# Side-chain changes in a minibinder against a Bacteroidales acyltransferase

The starting design was a 73-residue minibinder that laid two helices against an acyltransferase from Bacteroidales. All structures and binding outcomes described here were computed, not measured.

Target sequence: MAISPAKIHLFNLFVKICPPSRCNGLKVRLLRWAGVKVGEGVSIFSPKILGQFDFTIGDNCWIGHEALIFGAAGSKIEMKPYSKISSRAIVVTGDHDYGIQYDNIAGPGRCADITIGKGACVGAQAMVCPGKTIGEKAHVAAYSVVTHDVPPFVRVAGVPAKIIKEFK

Starting binder sequence: GLIELIQKADELDDMMSQLMMRREVIEEQMDDDPDPEEGKRRQREIMKEFYRLEDEHAITIKEVFAEIERQLQ

Predicted structure:
């Protein structure tokens, strides 16, 4: 079930006036009211959530202060349990077909789903591009841009993000 | 005035985001540190400042609503 645009706007306004680390119960209730599937034990700072998409937040997830979660209509963003989207990280499912044949080089819109795997962490100010899967307990280092699927149990870093560590 | 109060609230939000980003960078650096106690100490100091700014933000928001009420009268 997709997010209600009007209700999620009210959530976005509410989190701007709350203490970022507080009001978690009401934040969760507003998210559920807006159509977001929200598990138990989540920590919600003050993110901005845009778009009419299918959003699932699993148990014990964390969404950081000023994270931007922007879903194109018809897409899905899923946070598996214990996953984290850190402060000012960007998770976006919308894109365009790019081509010189269009009036603007950014042609028709398209979208692709994002899954953030169990226990994975999208680091501060990192970006996850449309259609990417972040594997179980993978770590996207701060300030990185993910342009390819991230295997489980690795750290990726950079623009574009590359594997820099394997956790064993 | 109202504009200055709104700008202050935005500045406090930016400062809080910067603190959280710095905390996460320290967390990443500690992965490779055999003795992370200095990193943990810095993170605790960052969180103290974060909570101080959070309180100041709440006060500023109250002042914004009070100023709106004055202008509506």
């Amino acid at each position: 079930m997709a997010i209600s645009p009007a209700k999620i706007h009210l959530f976005n306004l509410f989190v701007k006036i709350c203490p970022p680390s507080r009001c978690n119960g009401l934040k969760v209730r507003l998210l559920r009211w807006a159509g977001v599937k929200v598990g138990e034990g989540v920590s919600i700072f003050s993110p901005k959530i845009l778009g009419q998409f299918d959003f699932t937040i699993g148990d014990n997830c964390w969404i950081g202060h000023e994270a931007l979660i922007f879903g194109a209509a018809g897409s899905k963003i899923e946070m598996k349990p214990y996953s984290k989207i850190s402060s000012r990280a960007i998770v976006v499912t919308g894109d365009h077909d790019y081509g010189i044949q269009y009036d603007n080089i950014a042609g028709p819109g398209r979208c692709a789903d994002i899954t953030i795997g169990k226990g994975a962490c999208v680091g501060a100010q990192a970006m996850v591009c449309p259609g990417k899967t972040i594997g179980e307990k993978a770590h996207v280092a701060a300030y990185s841009v993910v342009t390819h699927d991230v295997p489980p149990f690795v750290r990726v870093a950079g623009v574009p993000a590359k594997i820099i560590k394997e956790f064993k | 005035g109202l504009i200055e109060l709104i700008q202050k609230a935005d500045e406090l939000d930016d400062m809080m985001s910067q603190l959280m980003m710095r905390r996460e960078v320290i967390e990443e650096q500690m992965d490779d540190d055999p003795d992370p106690e200095e990193g943990k100490r810095r993170q605790r100091e960052i969180m103290k400042e974060f909570y101080r700014l959070e309180d100041e933000h709440a006060i500023t928001i109250k002042e914004v609503f009070a100023e709106i009420e004055r202008q509506l009268q």

Along the binder's first helix, Asp13 and Asp14 formed salt bridges with target Lys16 and Arg88, respectively. Binder Ser17 and Met21 also met Arg88, while Glu28 lay against target His139 and Ala141. Further along, binder Asp31 and Asp32 paired with target Arg155 and Lys165.

On the second helix, binder Phe50 rested on target Phe45, and Glu54 sat against the target loop from Pro19 to Ser21. Binder Ile61 and Phe65 both covered target Ile17.

## Step 1. Glu54Asn

Predicted affinity decreased sharply with Glu54Asn. The binder's glutamate had lain along target Pro19, Pro20 and Ser21, hydrogen bonding to both the backbone and side chain of the serine. Asparagine is shorter and neutral, so it may have been unable to keep those bonds, although the variant had no reliable pose to confirm this. The starting design remained the running best.

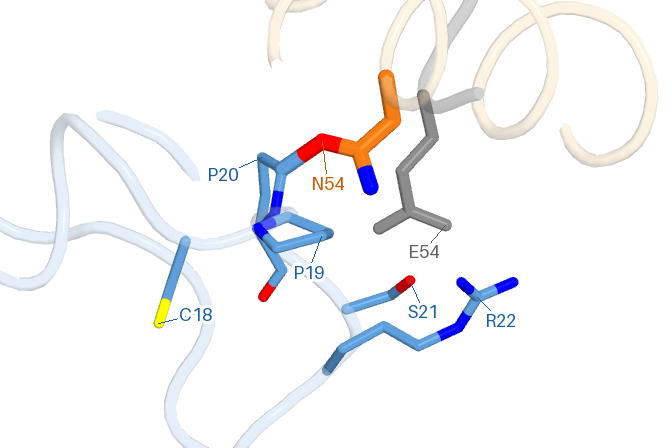
Glu54Asn beside target Pro19, Pro20, Ser21 and Arg22, with the old side chain in gray, the new one in orange and target residues in blue. In every panel, a dashed line is a polar contact in that particular model; only those that persist from model to model count as bonds in the text.

## Step 2. Glu28Gln

Glu28Gln, on the first helix, left the ranking about the same. Glutamine kept the contact with target His139 but lost the one with Ala141 and the hydrogen bond to the Ala142 backbone. A neutral side chain of similar length apparently served as well as the acid. The change was not carried forward.

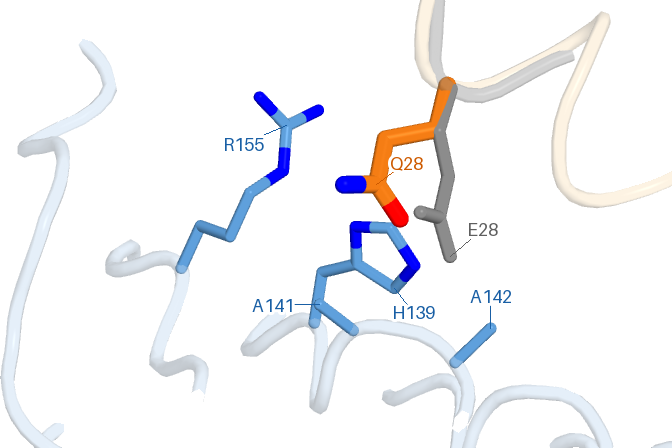
Glu28Gln with target His139, Ala141, Ala142 and Arg155.

## Step 3. Phe50Ile

The Phe50Ile variant ranked far lower than the running best. The binder's ring had rested against Phe45 in a target loop, and without it the complex could not be modelled with confidence. Isoleucine is also hydrophobic, which suggested that the size or flat face of phenylalanine mattered.

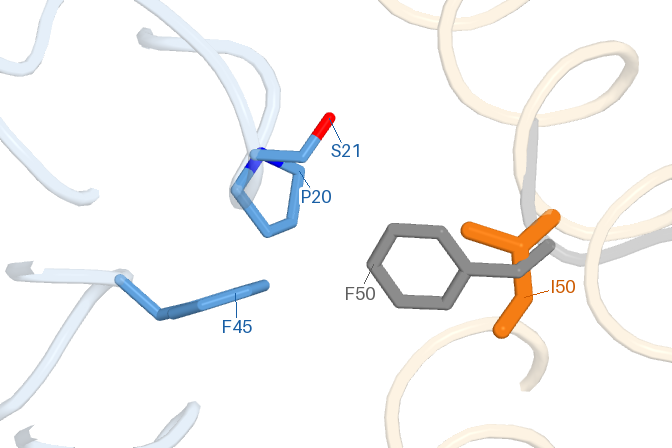
Phe50Ile near target Pro20, Ser21 and Phe45.

## Step 4. Ser17Glu

Ser17Glu was predicted to impair binding severely. The binder's serine had hydrogen bonded to target Glu66 and Arg88 while sitting close against the arginine. No dependable pose emerged for the variant. The longer side chain probably crowded this spot, and its charge may also have repelled Glu66.

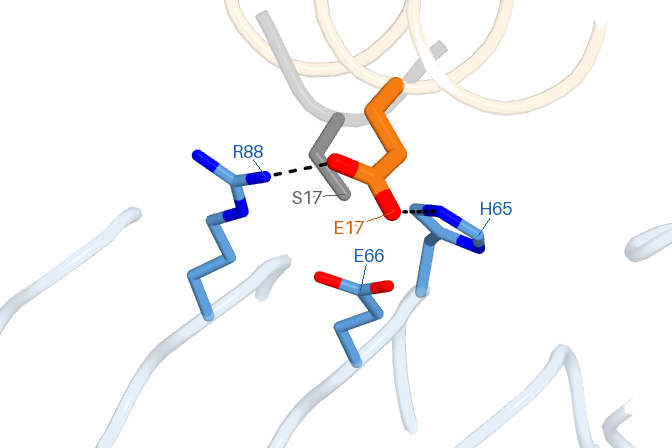
Ser17Glu facing target His65, Glu66 and Arg88.

## Step 5. Glu28Lys

For Glu28Lys, the predicted effect was strongly negative. Glutamate had contacted target His139, Ala141 and the Ala142 backbone, whereas the placement of the lysine variant was uncertain. Since neutral glutamine had been tolerated, the likelier problem was lysine's extra length or its positive charge, in a region that also held target Arg155.

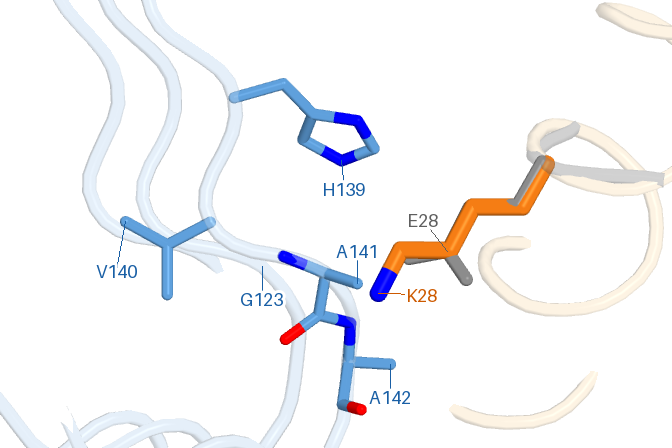
Glu28Lys laid onto the earlier design's pose, with target His139, Val140, Ala141 and Ala142.

## Step 6. Phe50Leu

Phe50Leu underperformed the running best in silico by a wide margin. No trustworthy pose showed whether leucine could take over the contact with target Phe45. Two differently branched aliphatic residues had now fared alike, strengthening the inference that hydrophobicity alone could not replace the ring.

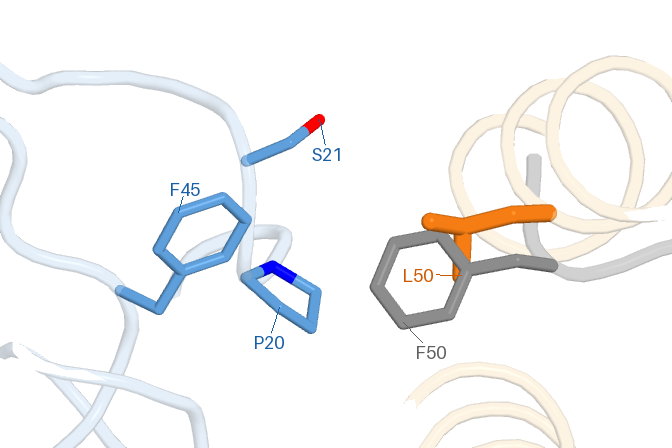
Phe50Leu alongside target Pro20, Ser21 and Phe45.

## Step 7. His57Glu

His57Glu, on the second helix, ranked lower. The histidine had only grazed target Lys16 and Cys18, so its contacts did not explain the loss. An acid near a lysine can form a salt bridge, but this variant's pose was too uncertain to show one.

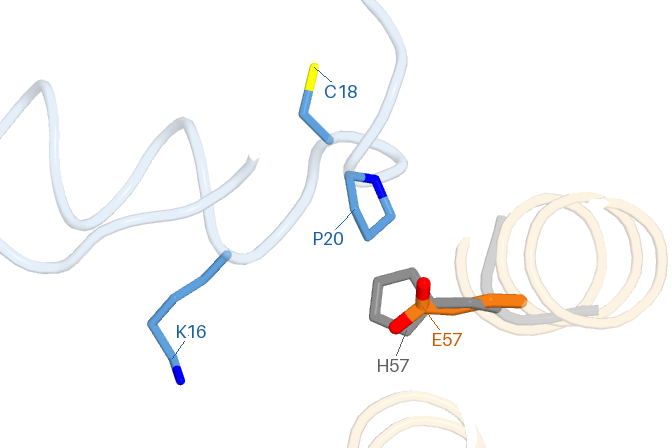
His57Glu near target Lys16, Cys18 and Pro20.

## Step 8. Glu54Arg

Glu54Arg caused a large decrease in predicted affinity. No reliable arrangement replaced the glutamate's hydrogen bonds to target Ser21. Arginine's side chain donates hydrogen bonds where glutamate's accepts them, and it would bring positive charge near target Arg22, so it was plausibly a poor match for this loop. The starting design was still the running best.

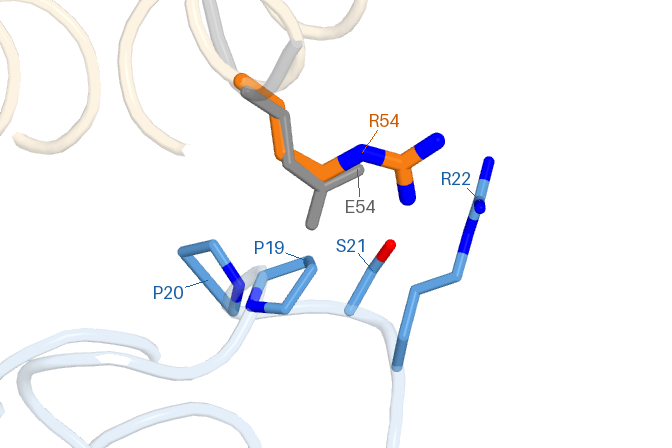
Glu54Arg laid onto the earlier design's pose, with target Pro19 through Arg22.

## Step 9. Met21Val

Met21Val was predicted to improve binding, and the variant became the running best. On the first helix, methionine had touched target Arg88, Ala124 and Gln125. Valine kept the first two and met Ser87 and Tyr143.

Nearby, binder Glu24 exchanged its hydrogen bonds to target Ser86 and the Ala124 backbone for bonds to the side chain and backbone of Ser87. Binder Arg23 also no longer sat near the like charge of target Lys84. The compact, branched valine may have let the helix settle more favorably against these loops.

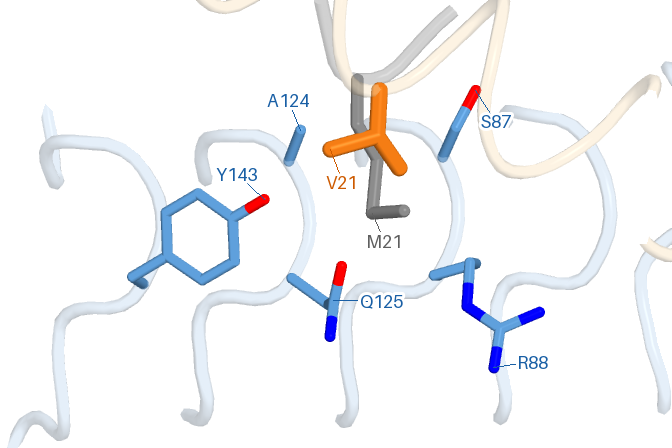
Met21Val among target Ser87, Arg88, Ala124, Gln125 and Tyr143.

## Step 10. Ser17Met

Adding Ser17Met to the Val21 design made it rank far lower. Serine had been hydrogen bonded to target Glu66 and in contact with Arg88, while the methionine variant could not be placed confidently. As methionine is uncharged, bulk was the simplest explanation shared with the glutamate result.

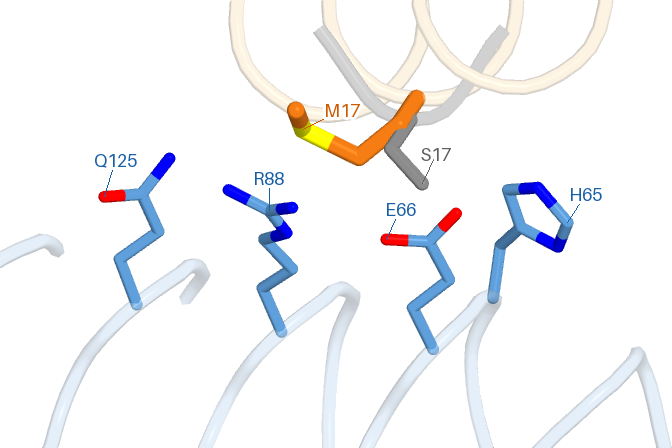
Ser17Met with target His65, Glu66, Arg88 and Gln125.

## Step 11. Ser17Ala

Predicted affinity increased with Ser17Ala, which joined Val21 in the running best. Alanine gave up the hydrogen bond to target Glu66 and instead nestled against both Glu66 and Arg88. Small size seemed to matter more here than a polar group. Alanine also favors helices and has no hydroxyl to strip of water on binding, either of which could have helped.

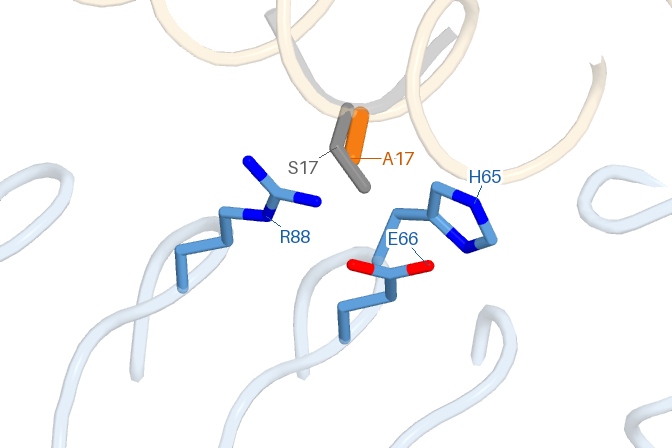
Ser17Ala opposite target His65, Glu66 and Arg88.

## Step 12. Val21His

The predicted effect of Val21His was large and negative. Valine had fitted among target Ser87, Arg88, Ala124 and Gln125, but histidine yielded no credible bound arrangement. Its rigid, polar ring probably suited this space less well than either valine or flexible methionine.

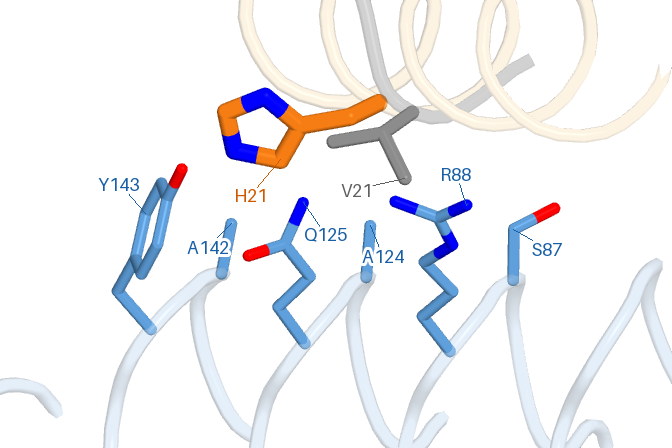
Val21His amid target Ser87, Arg88, Ala124, Gln125 and Tyr143.

## Step 13. Glu28Asp

Glu28Asp underperformed in silico. In the running best, glutamate lay against target His139, Ala141 and Ala142, with hydrogen bonds to His139 and the Ala142 backbone. Aspartate only brushed His139 and Ala142, and a contact gained between binder Val21 and target Tyr143 did not compensate. Together with the glutamine result, this suggested that reach mattered more than negative charge.

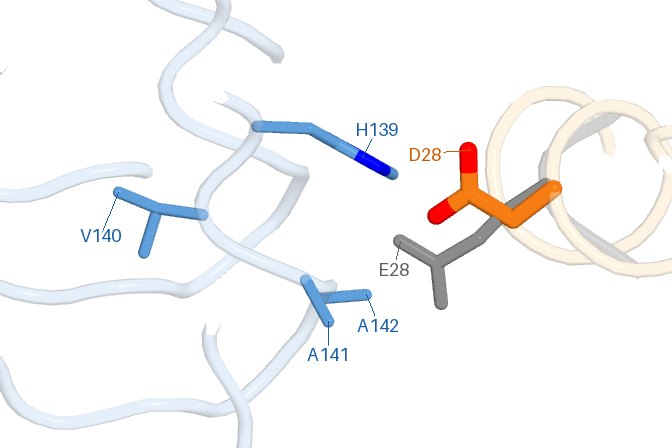
Glu28Asp beside target His139 through Ala142.

## Step 14. Phe50Glu

Phe50Glu was predicted to impair binding. Phenylalanine, which in this design leaned on target Pro20, gave way to a glutamate with no lasting target contact, although binder Met20 picked up target Pro20 and His65. Loss of the ring's packing was again the likely cost. The contacts did not explain why the penalty was smaller than for isoleucine or leucine, which had been tried in the starting design.

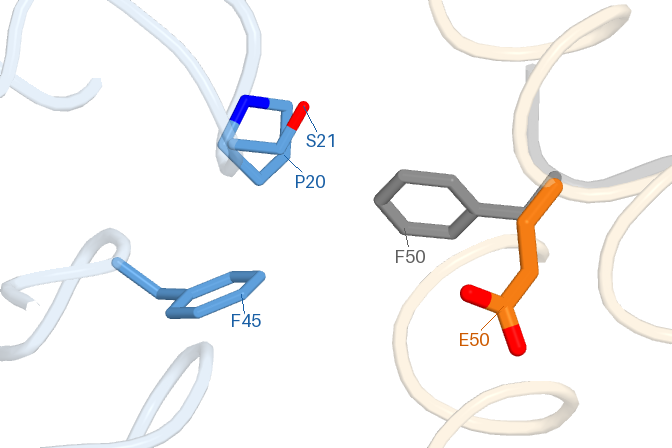
Phe50Glu with target Pro20, Ser21 and Phe45.

## Step 15. Asp13Met

Asp13Met ranked higher and was carried forward with Ala17 and Val21. Despite its salt bridge in the starting design, this first-helix aspartate by now made only glancing contact with target Lys16, His65 and Glu66. Methionine packed against target Lys16, Pro20 and His65, and its backbone hydrogen bonded to His65.

Binder His57 also gained a hydrogen bond to the target Lys16 backbone and a contact with Ile17. Replacing a loosely engaged acid with nonpolar surface apparently outweighed a new close approach between two negative charges, binder Asp14 and target Glu66.

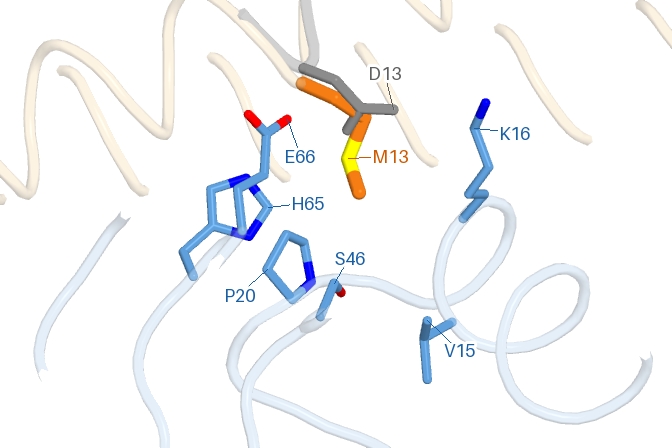
Asp13Met near target Lys16, Pro20, His65 and Glu66.

## Step 16. Val21Ile

Predicted affinity was essentially unchanged by Val21Ile. Isoleucine kept the contacts with target Arg88, Ala124 and Gln125 but not Ser87. Target Glu66 lost both its packing with binder Ala17 and its unfavorable proximity to binder Asp14, effects that may have offset each other. The running best kept valine.

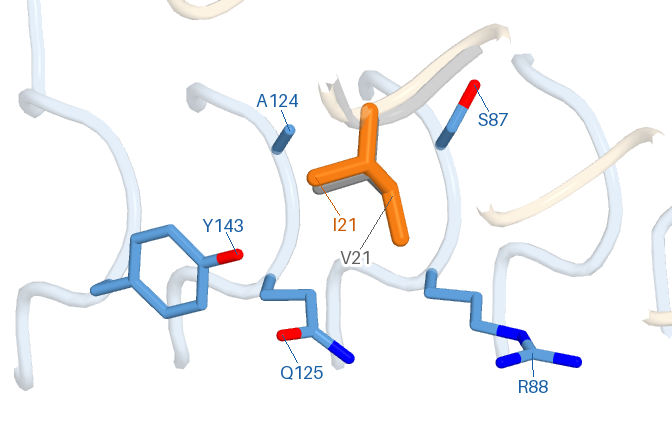
Val21Ile among target Ser87, Arg88, Ala124, Gln125 and Tyr143.

## Step 17. Glu54Asn

Glu54Asn, now made alongside Met13, Ala17 and Val21, again ranked far lower. Glutamate had held target Pro19, Pro20 and Ser21 and also formed a salt bridge with Arg22. Asparagine merely skimmed the prolines. Binder Met13 lost its contacts with target Lys16 and His65, though binder Met20 gained one with His65. The spread of these losses suggested that Glu54 helped seat the whole binder.

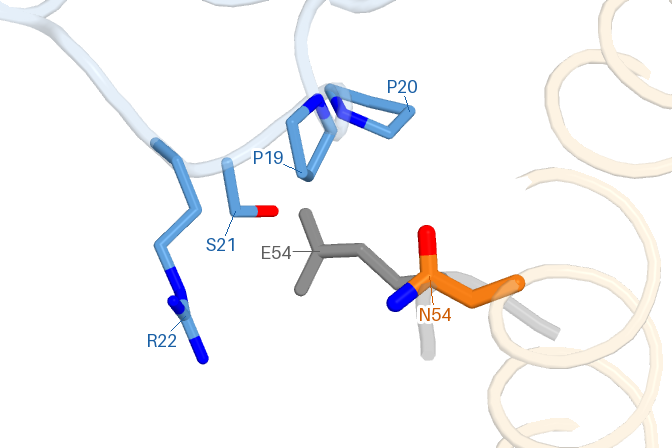
Glu54Asn with the target loop from Pro19 to Arg22.

## Step 18. Glu54Asp

With Glu54Asp, predicted affinity decreased steeply, and the running best stood. Aspartate retained contact with target Pro19, the hydrogen bond to the Ser21 side chain and the salt bridge with Arg22. It lost Pro20 and the bond to the Ser21 backbone.

Elsewhere, binder Met13 and Met20 came away from target Lys16 and Phe45, respectively, while binder Arg23 was relieved of its proximity to target Lys84. Charge alone was evidently insufficient, and glutamate's extra methylene probably supplied the reach to engage the whole loop.

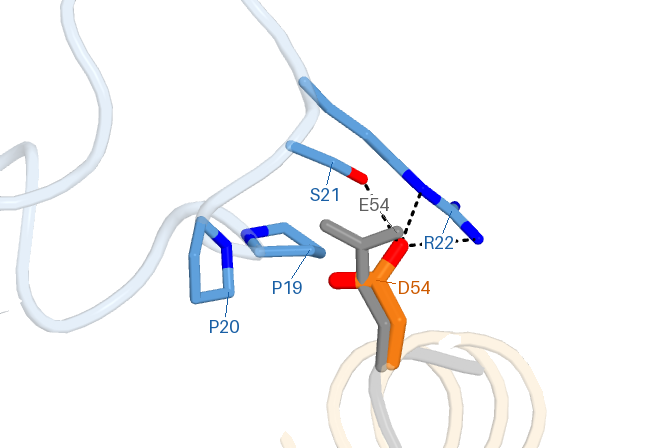
Glu54Asp beside target Pro19, Pro20, Ser21 and Arg22.

## The final design

The best design overall combined Asp13Met, Ser17Ala and Met21Val. It ranked far higher than the start, and its interface was predicted with confidence.

Final binder sequence: GLIELIQKADELMDMMAQLMVRREVIEEQMDDDPDPEEGKRRQREIMKEFYRLEDEHAITIKEVFAEIERQLQ

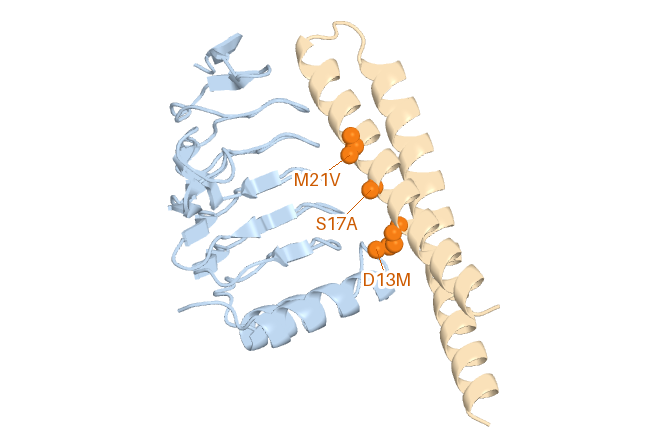
The whole final complex, with the target in pale blue, the binder in pale orange and the side chains changed by Asp13Met, Ser17Ala and Met21Val as orange spheres.

## What this target wants from a binder

On the binder's second helix, the predictions favored glutamate at position 54, where it reached the target loop from Pro19 to Arg22 and bonded to the Ser21 backbone. They also favored phenylalanine at 50, against target Phe45, and histidine over glutamate at 57, beside target Lys16 and Ile17.

On the first helix, they favored methionine at 13 to cover target Lys16, Pro20 and His65, and a very small residue at 17, preferably alanine, against target Glu66 and Arg88. Position 21 suited valine or isoleucine next to target Arg88 and Ala124. Position 28 suited the length of glutamate or glutamine, enough to reach target His139.

Around these positions, binder Asp10, Asp14, Asp31 and Asp55 paired with basic target residues, and binder Ile61 and Phe65 covered target Ile17. None of these was varied, so their importance remained untested.

The predictions disfavored long side chains at 17, histidine at 21, aspartate or lysine at 28, and every tested replacement of Phe50 or Glu54, even those that preserved hydrophobicity or charge.